Engineer: The target is prefoldin subunit beta, part of a chaperone complex that passes unfolded proteins to a chaperonin.
Target sequence: MAENEEIQKEIIRLQNFERQMQAVMMQKQQIQVQLGEIGLALEELGKANEEEEVYKTIGNVMIKSSAKDAKSELEEKKTLMEGRMKTLEEQEGKLRGELQRLQKKLQEEMGSSDEAS
The binder is an 89-residue miniprotein, two long helices joined by a loop, and it is the first working design.
Starting binder: SRKLLFWLLFKYFLERLAQQFEQLLTIFELMIRIKRKADEDGDEEDDEDGERYKKRFDRGLEQFIDYLAWFVRTLEFLINLFKYAAKNA

A model of the two together, with the target as the first chain:
């Protein structure tokens, strides 16, 4: 009776951690794609003349810019996104540790119940 | 009460499964879009450019595989919980 309620509470905690992990992995995915696109754009801008005109999108609007200014903005954005990714990787590692600990605890409690019977 | 626990766990499992598959498809679609854009804008066969696009695709694929492995491990855990709950019903 009390063991089943305790196990039920631990399962709810596990589901909470899994939900948090899902959110972190989704955010990591979005940043990984943005970093890939930034890297591709920086490669093309490195080949272009610095005075070459380029367009950037802000919402629904395209704004005229230079290749030099676009490169500078993309480098700054890249640094920001890399910092964000590092924070998400730290959060992911912490959540994985908590998930593994909780799963091991539940498996031991379930295995202990089997041995007692 | 134990049948209710089974039903709740099964429902949460199915919802998590559908959610995680949707995320996996989103990752795959984004990786394809990056490769398609690279093919349209640049030469894929060049050593440096082709290698950089390949690195981005491979990194995304590694994340996809890691996410799938984590999901399979979660599935195994949930199956063990269902077996435990069935024993004690």
């Amino acid at each position: 009776m009390a063991e089943n309620e305790e196990i039920q509470k631990e399962i709810i905690r596990l589901q909470n951690f899994e939900r948090q992990m899902q959110a972190v992995m989704m955010q990591k995915q979005q940043i990984q794609v943005q970093l890939g696109e930034i890297g591709l754009a920086l490669e093309e801008l490195g080949k272009a003349n610095e005075e070459e005109e380029v367009y950037k999108t802000i919402g629904n609007v395209m704004i005229k810019s230079s290749a030099k200014d676009a490169k500078s903005e993309l480098e700054e954005k890249k640094t920001l996104m890399e910092g964000r990714m590092k924070t998400l990787e730290e959060q992911e590692g912490k959540l994985r540790g908590e998930l593994q600990r909780l799963q091991k605890k539940l498996q031991e409690e379930m295995g202990s119940s089997d041995e007692a019977s | 009460s134990r049948k209710l626990l089974f039903w709740l766990l099964f429902k949460y499992f199915l919802e998590r499964l559908a959610q995680q598959f949707e995320q996996l498809l989103t990752i795959f679609e984004l990786m394809i879009r990056i490769k398609r854009k690279a093919d349209e804008d640049g030469d894929e066969e060049d050593d440096e450019d082709g290698e950089r696009y390949k690195k981005r695709f491979d990194r995304g694929l590694e994340q996809f595989i890691d996410y799938l492995a984590w999901f399979v491990r979660t599935l195994e855990f949930l199956i063990n919980l269902f077996k435990y709950a069935a024993k004690n019903a």
Where does it sit?

Analyst: Along two target helices, one covering roughly Glu3 to Lys47 and the other Glu92 to Asp114. Nonpolar side chains such as Ile7, Ile11, Leu14, Met25 and Met110 lie among many charged and polar ones. The binder's two chain ends lie near target Ile7 and Met110, its loop near Glu43 and Lys47. Structures and outcomes here, whether up, down or flat, are all calculated estimates, not measurements.

Engineer: The first variant combines Gln20 to His, Arg56 to Met and Phe77 to Ala. Gln20, in helix 1, grazes target Gln22. In helix 2, Arg56 hydrogen-bonds to the backbone of Gly36 and lies against Leu40, while Phe77 sits among Leu14, Gln103, Leu106 and Gln107. Does this improve or worsen binding?

Analyst: It worsens it, by prediction, so the working design stays. The variant's placement is too uncertain to read new contacts. Losing an aromatic ring and a hydrogen bond together may hurt, but the blame can't be divided.

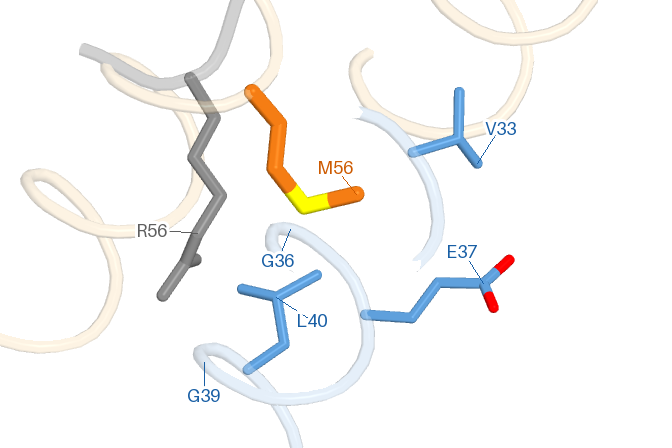
Arg56 to Met near target Val33, Gly36, Glu37, Gly39 and Leu40, with the old side chain gray, the new one orange, the target blue, and the variant laid onto the earlier pose. In every panel, a dashed line is a polar contact in that particular model; the text follows the consensus of the predictions, so the two can differ.

Engineer: Next, Leu5 to Val alone. Leu5, near the start of helix 1, rests against target Gln8. Claim: this variant and the working design bind equally well. True or false?

Analyst: True, about equally, in the model. The working design is kept. Val5 still rests against Gln8, probably because it is also nonpolar, if smaller. Elsewhere, Tyr67 gains a hydrogen bond to the backbone of Met25 and Arg56 loses its contact with Gly36.

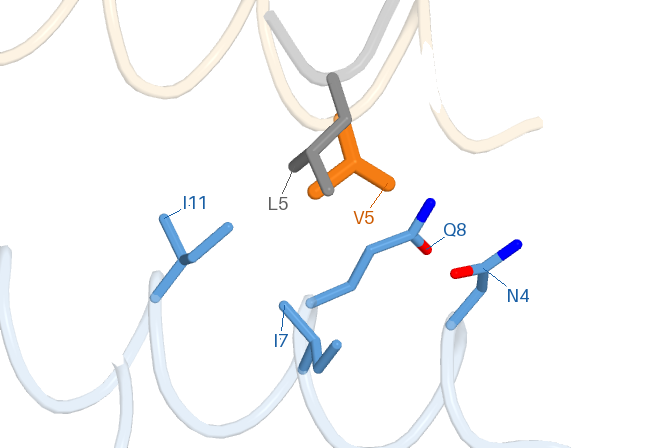
Leu5 to Val near target Asn4, Ile7, Gln8 and Ile11, with the old binder laid onto the new pose.

Engineer: What do Gln19 to Tyr, Thr74 to His and Phe77 to Val do to affinity together? Gln19, in helix 1, has slight contact with target Gln22. Thr74, in helix 2, just reaches Glu18, and Phe77 has the nonpolar and glutamine neighbors already described.

Analyst: They reduce it, according to the prediction, and the working design is unchanged. No dependable contacts emerge for the new side chains. Val offers less nonpolar surface than Phe, a possible factor, but the other two substitutions could matter as much.

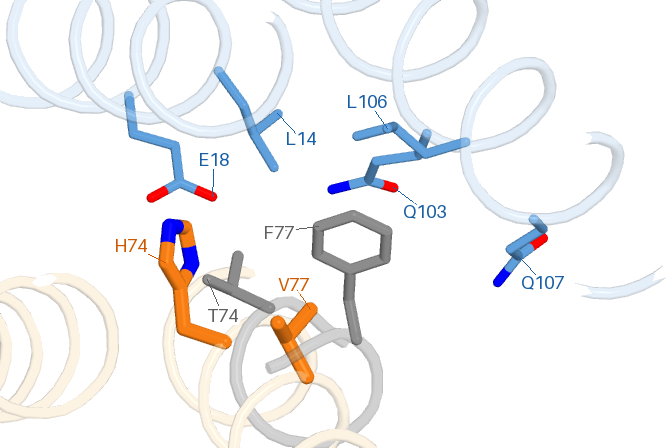
Phe77 to Val and Thr74 to His near target Leu14, Glu18, Gln103, Leu106 and Gln107, with the variant laid onto the earlier pose.

Engineer: Arg2 to Lys, at the start of helix 1, where Arg2 lightly meets target Met1 and Asn4. Is this version the better binder?

Analyst: No, the two are predicted to be on par, and the working design remains. The new contacts can't be read reliably. Lys keeps the positive charge, which may be why little changes.

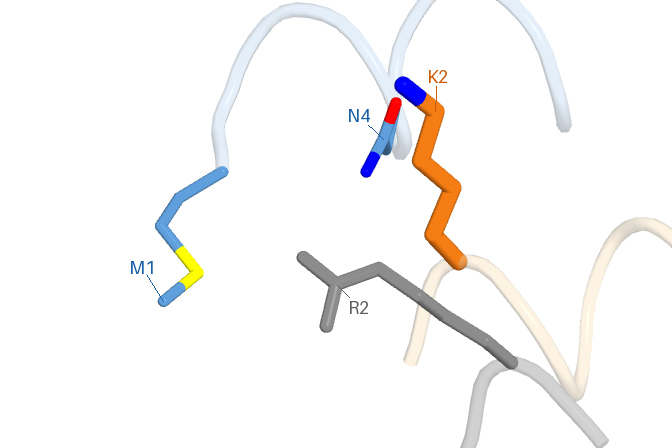
Arg2 to Lys near target Met1 and Asn4, with the variant laid onto the earlier pose.

Engineer: Now Gln23 to Ala, Phe28 to Ala and Tyr67 to Gln. In helix 1, Gln23 brushes target Gln22, Met26 and Gln29, and Phe28 has no steady target contact. Tyr67, in helix 2, lies against Met25. Gain, loss or neutral?

Analyst: Neutral, as computed, so nothing is carried forward. Ala23 only grazes Gln29, Ala28 still makes no steady contact, and Gln67 stays against Met25, perhaps because it is long enough to reach. Tyr12 also gains a hydrogen bond to the backbone of Gln15.

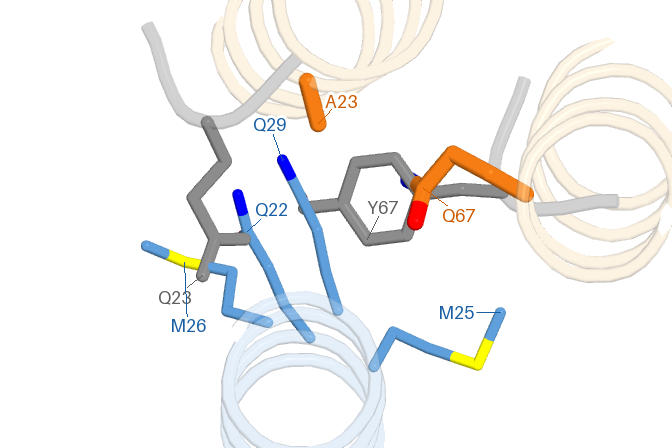
Tyr67 to Gln and Gln23 to Ala near target Gln22, Met25, Met26 and Gln29.

Engineer: Could Arg16 to Tyr, Ile27 to Thr and Trp70 to Ala give a tighter hold? In helix 1, Arg16 lies against target Glu18 but near the like-charged Arg19, and Ile27 skims Gln29. Trp70, in helix 2, covers Met21 and Met25.

Analyst: No, a looser hold is predicted, and the working design stands. The new arrangement isn't resolved well enough to describe. Swapping a large aromatic for a small Ala beside two methionines is a plausible cost, though not an isolated one.

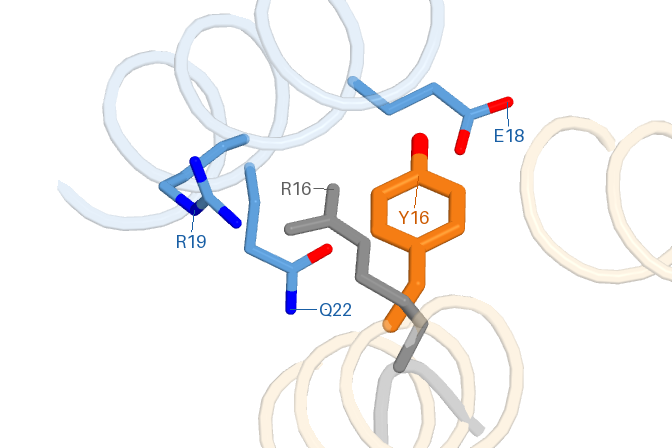
Arg16 to Tyr near target Glu18, Arg19 and Gln22, with the variant laid onto the earlier pose.

Engineer: Does combining Gln19 to Gly, Arg52 to Val and Tyr67 to Val improve or worsen binding? Gln19 and Tyr67 are as before; Arg52, early in helix 2, forms a salt bridge with target Glu43.

Analyst: Neither; it looks neutral in the prediction, and the working design is retained. Val can't form that salt bridge, so the bridge may add little overall. The uncertain pose offers no firmer explanation.

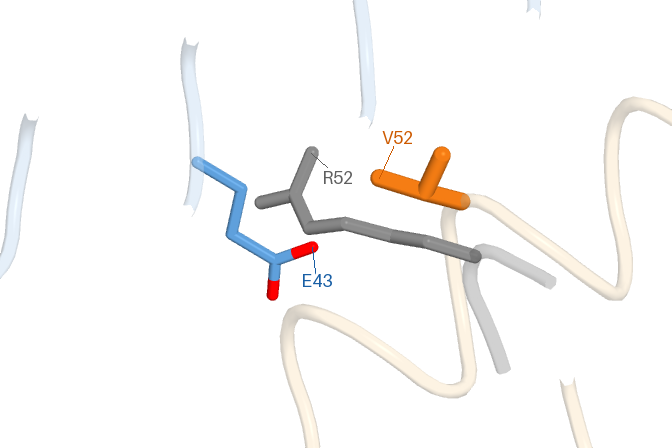
Arg52 to Val near target Glu43.

Engineer: Back to Leu5, against target Gln8, this time to Ile. Claim: the variant and the working design bind about equally. True or false?

Analyst: True, as far as the model can tell, so the working design holds. Its new contacts are unclear, but Ile matches Leu in size and nonpolar character, which probably explains the flat result.

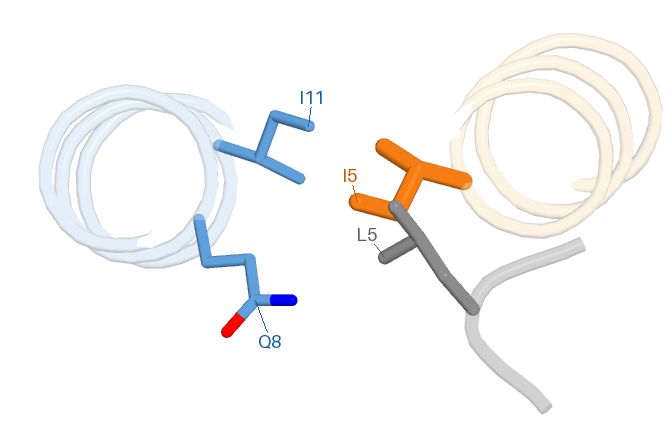
Leu5 to Ile near target Gln8 and Ile11.

Engineer: What do Asp49 to Gly, Tyr67 to Phe and Tyr84 to Pro do to affinity? All are in helix 2. Asp49 pairs with target Lys47 but sits near the like-charged Glu43 and Glu44, Tyr67 touches Met25, and Tyr84 lies against Ile7 and Met110.

Analyst: The expected effect is a reduction, and the working design is kept. The contacts can't be trusted here. Proline tends to disrupt helices, so it is a reasonable suspect, but the variant doesn't separate the three changes.

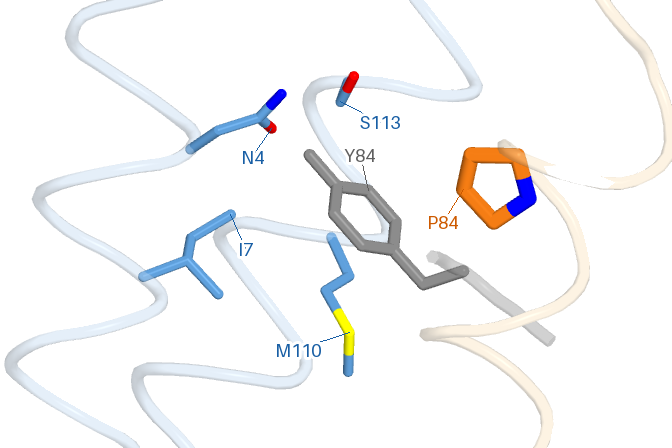
Tyr84 to Pro near target Asn4, Ile7, Met110 and Ser113, with the variant laid onto the earlier pose.

Engineer: Phe77 to Gly, alone. This removes the whole ring from among target Leu14, Gln103, Leu106 and Gln107. Is it a better binder than the working design?

Analyst: No, they're predicted to be on par, and the working design continues. The old contacts would suggest a loss, and the unclear new pose doesn't explain why none appears.

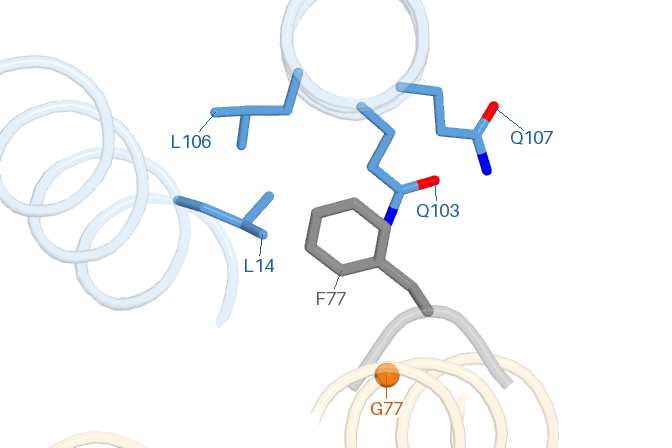
Phe77 to Gly near target Leu14, Gln103, Leu106 and Gln107, with the variant laid onto the earlier pose.

Engineer: Label Leu81 to Lys. Leu81, late in helix 2, lies against target Ile11 and Met110.

Analyst: Loss, by prediction; the working design stays. No reliable new contacts are seen, but a charged side chain probably suits this nonpolar spot poorly. As the only substitution, it accounts for the whole drop.

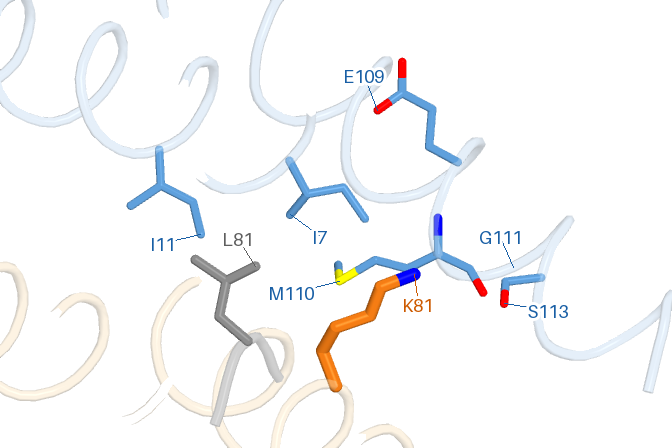
Leu81 to Lys near target Ile7, Ile11, Glu109, Met110, Gly111 and Ser113, with the variant laid onto the earlier pose.

Engineer: Could Gly42 to Val, in the loop, tighten the hold? Gly42 has no steady target contact.

Analyst: No, the modelled hold stays similar, and the working design is unchanged. Val42's surroundings are uncertain, but with no contact to lose, a flat result is unsurprising.

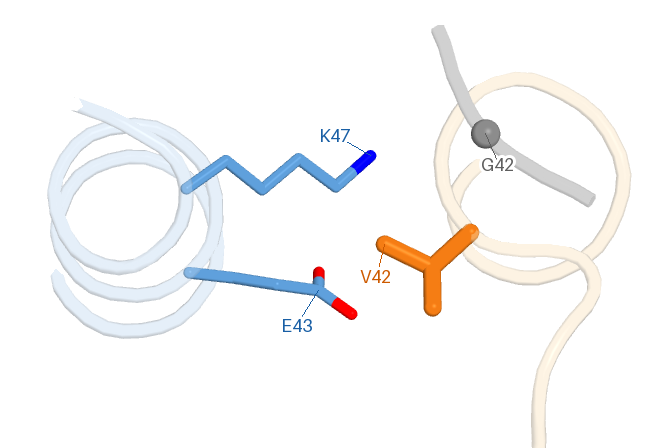
Gly42 to Val near target Glu43 and Lys47.

Engineer: Do Gln23 to Lys, Gln63 to Ala and Tyr84 to Phe improve or worsen binding? Gln23 brushes target Gln22, Met26 and Gln29. Gln63, in helix 2, lightly meets Lys28 and Gln32, and Tyr84 lies against Ile7 and Met110.

Analyst: Together they are predicted to worsen it, so none is adopted. Phe84 lacks Tyr's hydroxyl and Ala63 has less reach, but the contacts don't show which change matters.

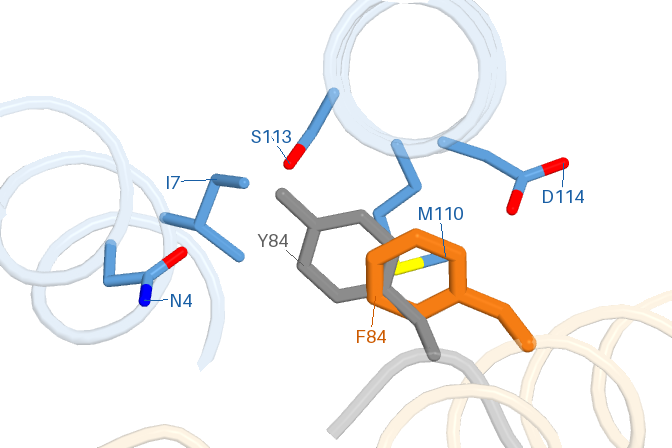
Tyr84 to Phe near target Asn4, Ile7, Met110, Ser113 and Asp114.

Engineer: Now Arg56 to Met, Thr74 to Asp and Asn80 to Lys, all in helix 2. Arg56 bonds to the backbone of target Gly36 and touches Leu40, Thr74 just reaches Glu18, and Asn80 grazes Gln107 and Met110. Claim: this variant only equals the working design. True or false?

Analyst: False; it is predicted to bind far better, and becomes the working design. Met56 merely grazes Gly36, Lys80 grazes Gln107, and Asp74 hydrogen-bonds to Gln103 despite nearby Glu18. The binder also shifts, bringing Leu5 to Ile7, Leu8 to Gln8 and Tyr12 to Ile11. That added nonpolar contact may help, but the three substitutions can't be ranked.

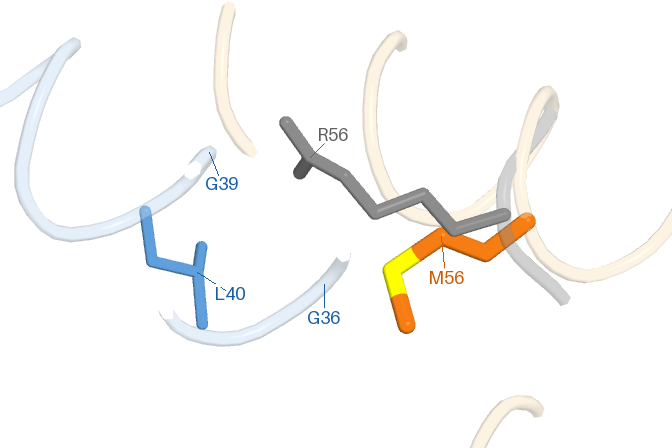
Arg56 to Met near target Gly36, Gly39 and Leu40.

Engineer: On that new design, what does Tyr12 to Phe do to affinity? Tyr12, in helix 1, touches target Ile11, Gln15 and Glu18, with a hydrogen bond to Glu18.

Analyst: It raises it, in the prediction, and Phe12 is carried forward. Phe12 gives up that bond and lies against Gln15, Glu18 and Arg19. The pose shifts again: Arg2 and Phe6 reach Ile7, while Leu5 moves from Asn4 and Ile7 to Gln8, and Leu8 leaves Gln8. Perhaps the less polar ring suits this position better.

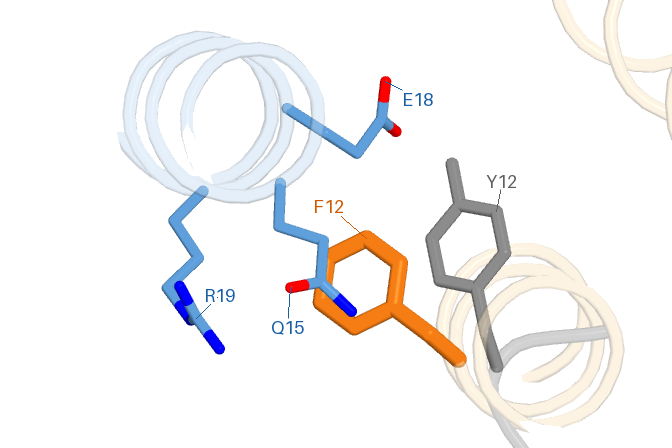
Tyr12 to Phe near target Gln15, Glu18 and Arg19, with the old binder laid onto the new pose.

Engineer: Asp49 to Asn, at the start of helix 2. Asp49 now sits near the like-charged target Glu43. Does removing the charge make a better binder?

Analyst: No, the two are on par by prediction, and Asp49 stays. Asn49 just touches Glu43, so the repulsion it relieves was probably minor. Arg2 gains a hydrogen bond to Asn4, and Asp74 one to Gln103.

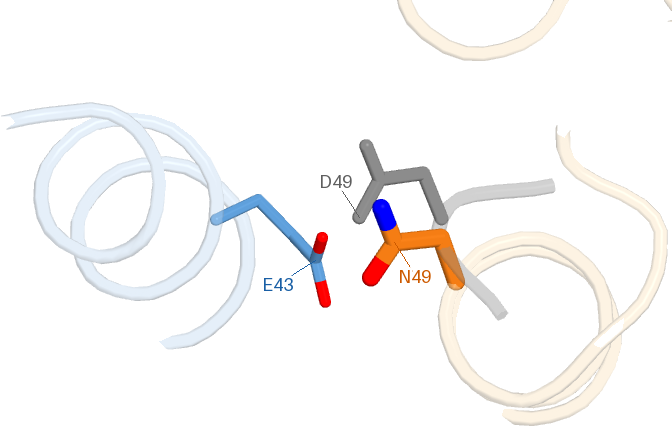
Asp49 to Asn near target Glu43.

Engineer: Label Asp41 to Glu, Tyr53 to Ala and Phe77 to Tyr. Asp41, at the end of helix 1, bridges to target Lys47 near Glu44. In helix 2, Tyr53 lies against Glu43, and Phe77 touches Leu14, Gln103 and Gln107.

Analyst: Loss, as computed, so the working design stays. Glu41 keeps the Lys47 bridge, but Ala53 makes no steady contact, Tyr77 keeps only Gln103, and Arg52 loses its bridge to Glu43. The smaller Ala53 probably contributes, but it isn't tested alone.

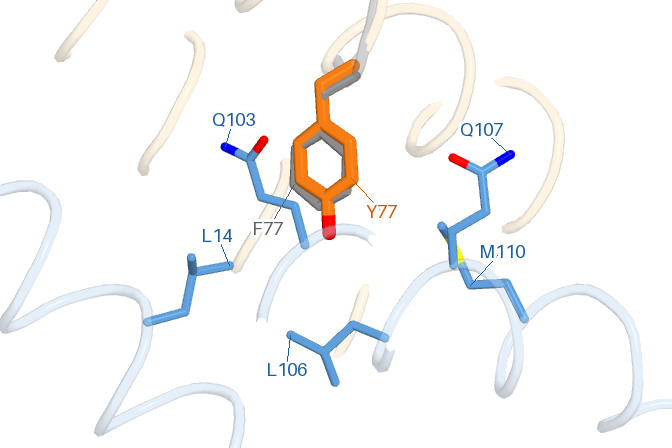
Phe77 to Tyr near target Leu14, Gln103, Leu106, Gln107 and Met110.

Engineer: Could Arg16 to Val, Arg59 to Ala and Gln63 to Leu tighten the hold? Arg16, in helix 1, lies against target Glu18; Arg59 and Gln63, in helix 2, both lie against Gln32.

Analyst: Yes, a tighter hold is predicted, and all three are adopted. Val16 touches Glu18 and Gln22, Leu63 stays on Gln32, and Ala59 only skims it. Gln20 gains Met25, Leu30 gains Val33, and Trp70 gains Gln100. Fewer charges and more nonpolar surface may favor this closer fit, though the shares are unknown.

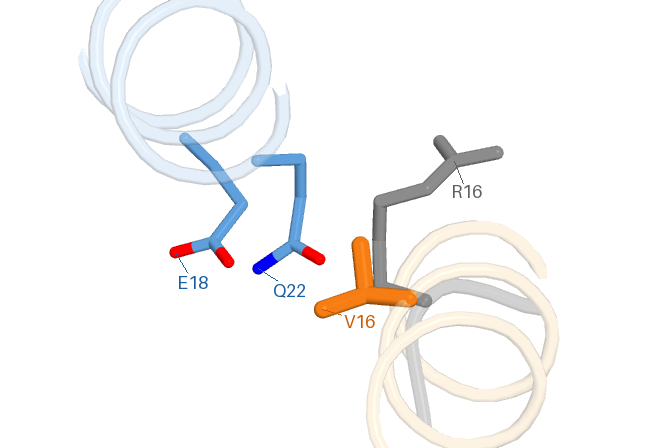
Arg16 to Val near target Glu18 and Gln22.

Engineer: Which design finishes best?

Analyst: This last one, predicted to bind far better than the start. It carries Tyr12 to Phe, Arg16 to Val, Arg56 to Met, Arg59 to Ala, Gln63 to Leu, Thr74 to Asp and Asn80 to Lys.
Final binder: SRKLLFWLLFKFFLEVLAQQFEQLLTIFELMIRIKRKADEDGDEEDDEDGERYKKMFDAGLELFIDYLAWFVRDLEFLIKLFKYAAKNA

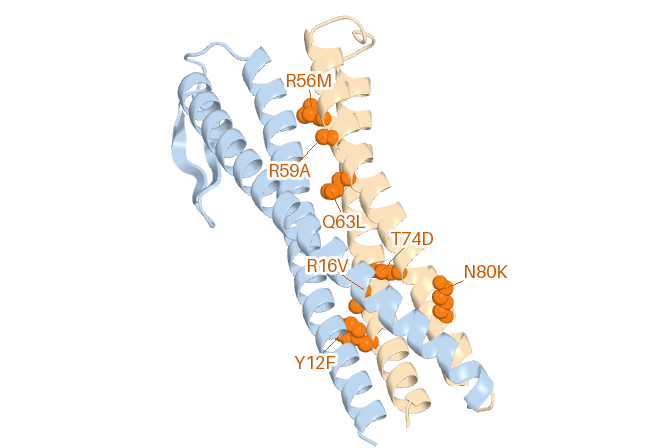
The whole final complex, with the target pale blue, the binder pale orange, and side chains that differ from the start shown as orange spheres.

Engineer: So what does this target want from a binder?

Analyst: The predictions favor a nonpolar stripe along both binder helices. In helix 1, Phe6, Leu9, Phe12 and Phe13 cover target Ile7, Ile11, Leu14 and the neighboring Gln15 and Glu18. In helix 2, Trp70 spans Met21, Met25 and Leu99, while Leu81 and Tyr84 meet Met110. Position 12 favors Phe over Tyr, and position 81 should stay nonpolar: Lys there is the clearest single change to avoid. Position 5 tolerates Leu, Val or Ile.

Charged side chains belong around the edges, facing opposite charges: Arg2 to target Glu3, Arg33 to Glu37, Asp41 to Lys47, Asp66 to Arg96. Not every bridge seems essential, since a variant without Arg52's came out level.

Other lessons are softer. Val16 and Leu63 arrive in a favorable group, as do Met56, Asp74 and Lys80, yet Met56 also appears in a losing one. Shrinking Trp70, or putting Pro at position 84, looks unwise, but only from combined changes. Phe77 touches much, yet Gly there alone is neutral, so a busy contact isn't proof of a vital one.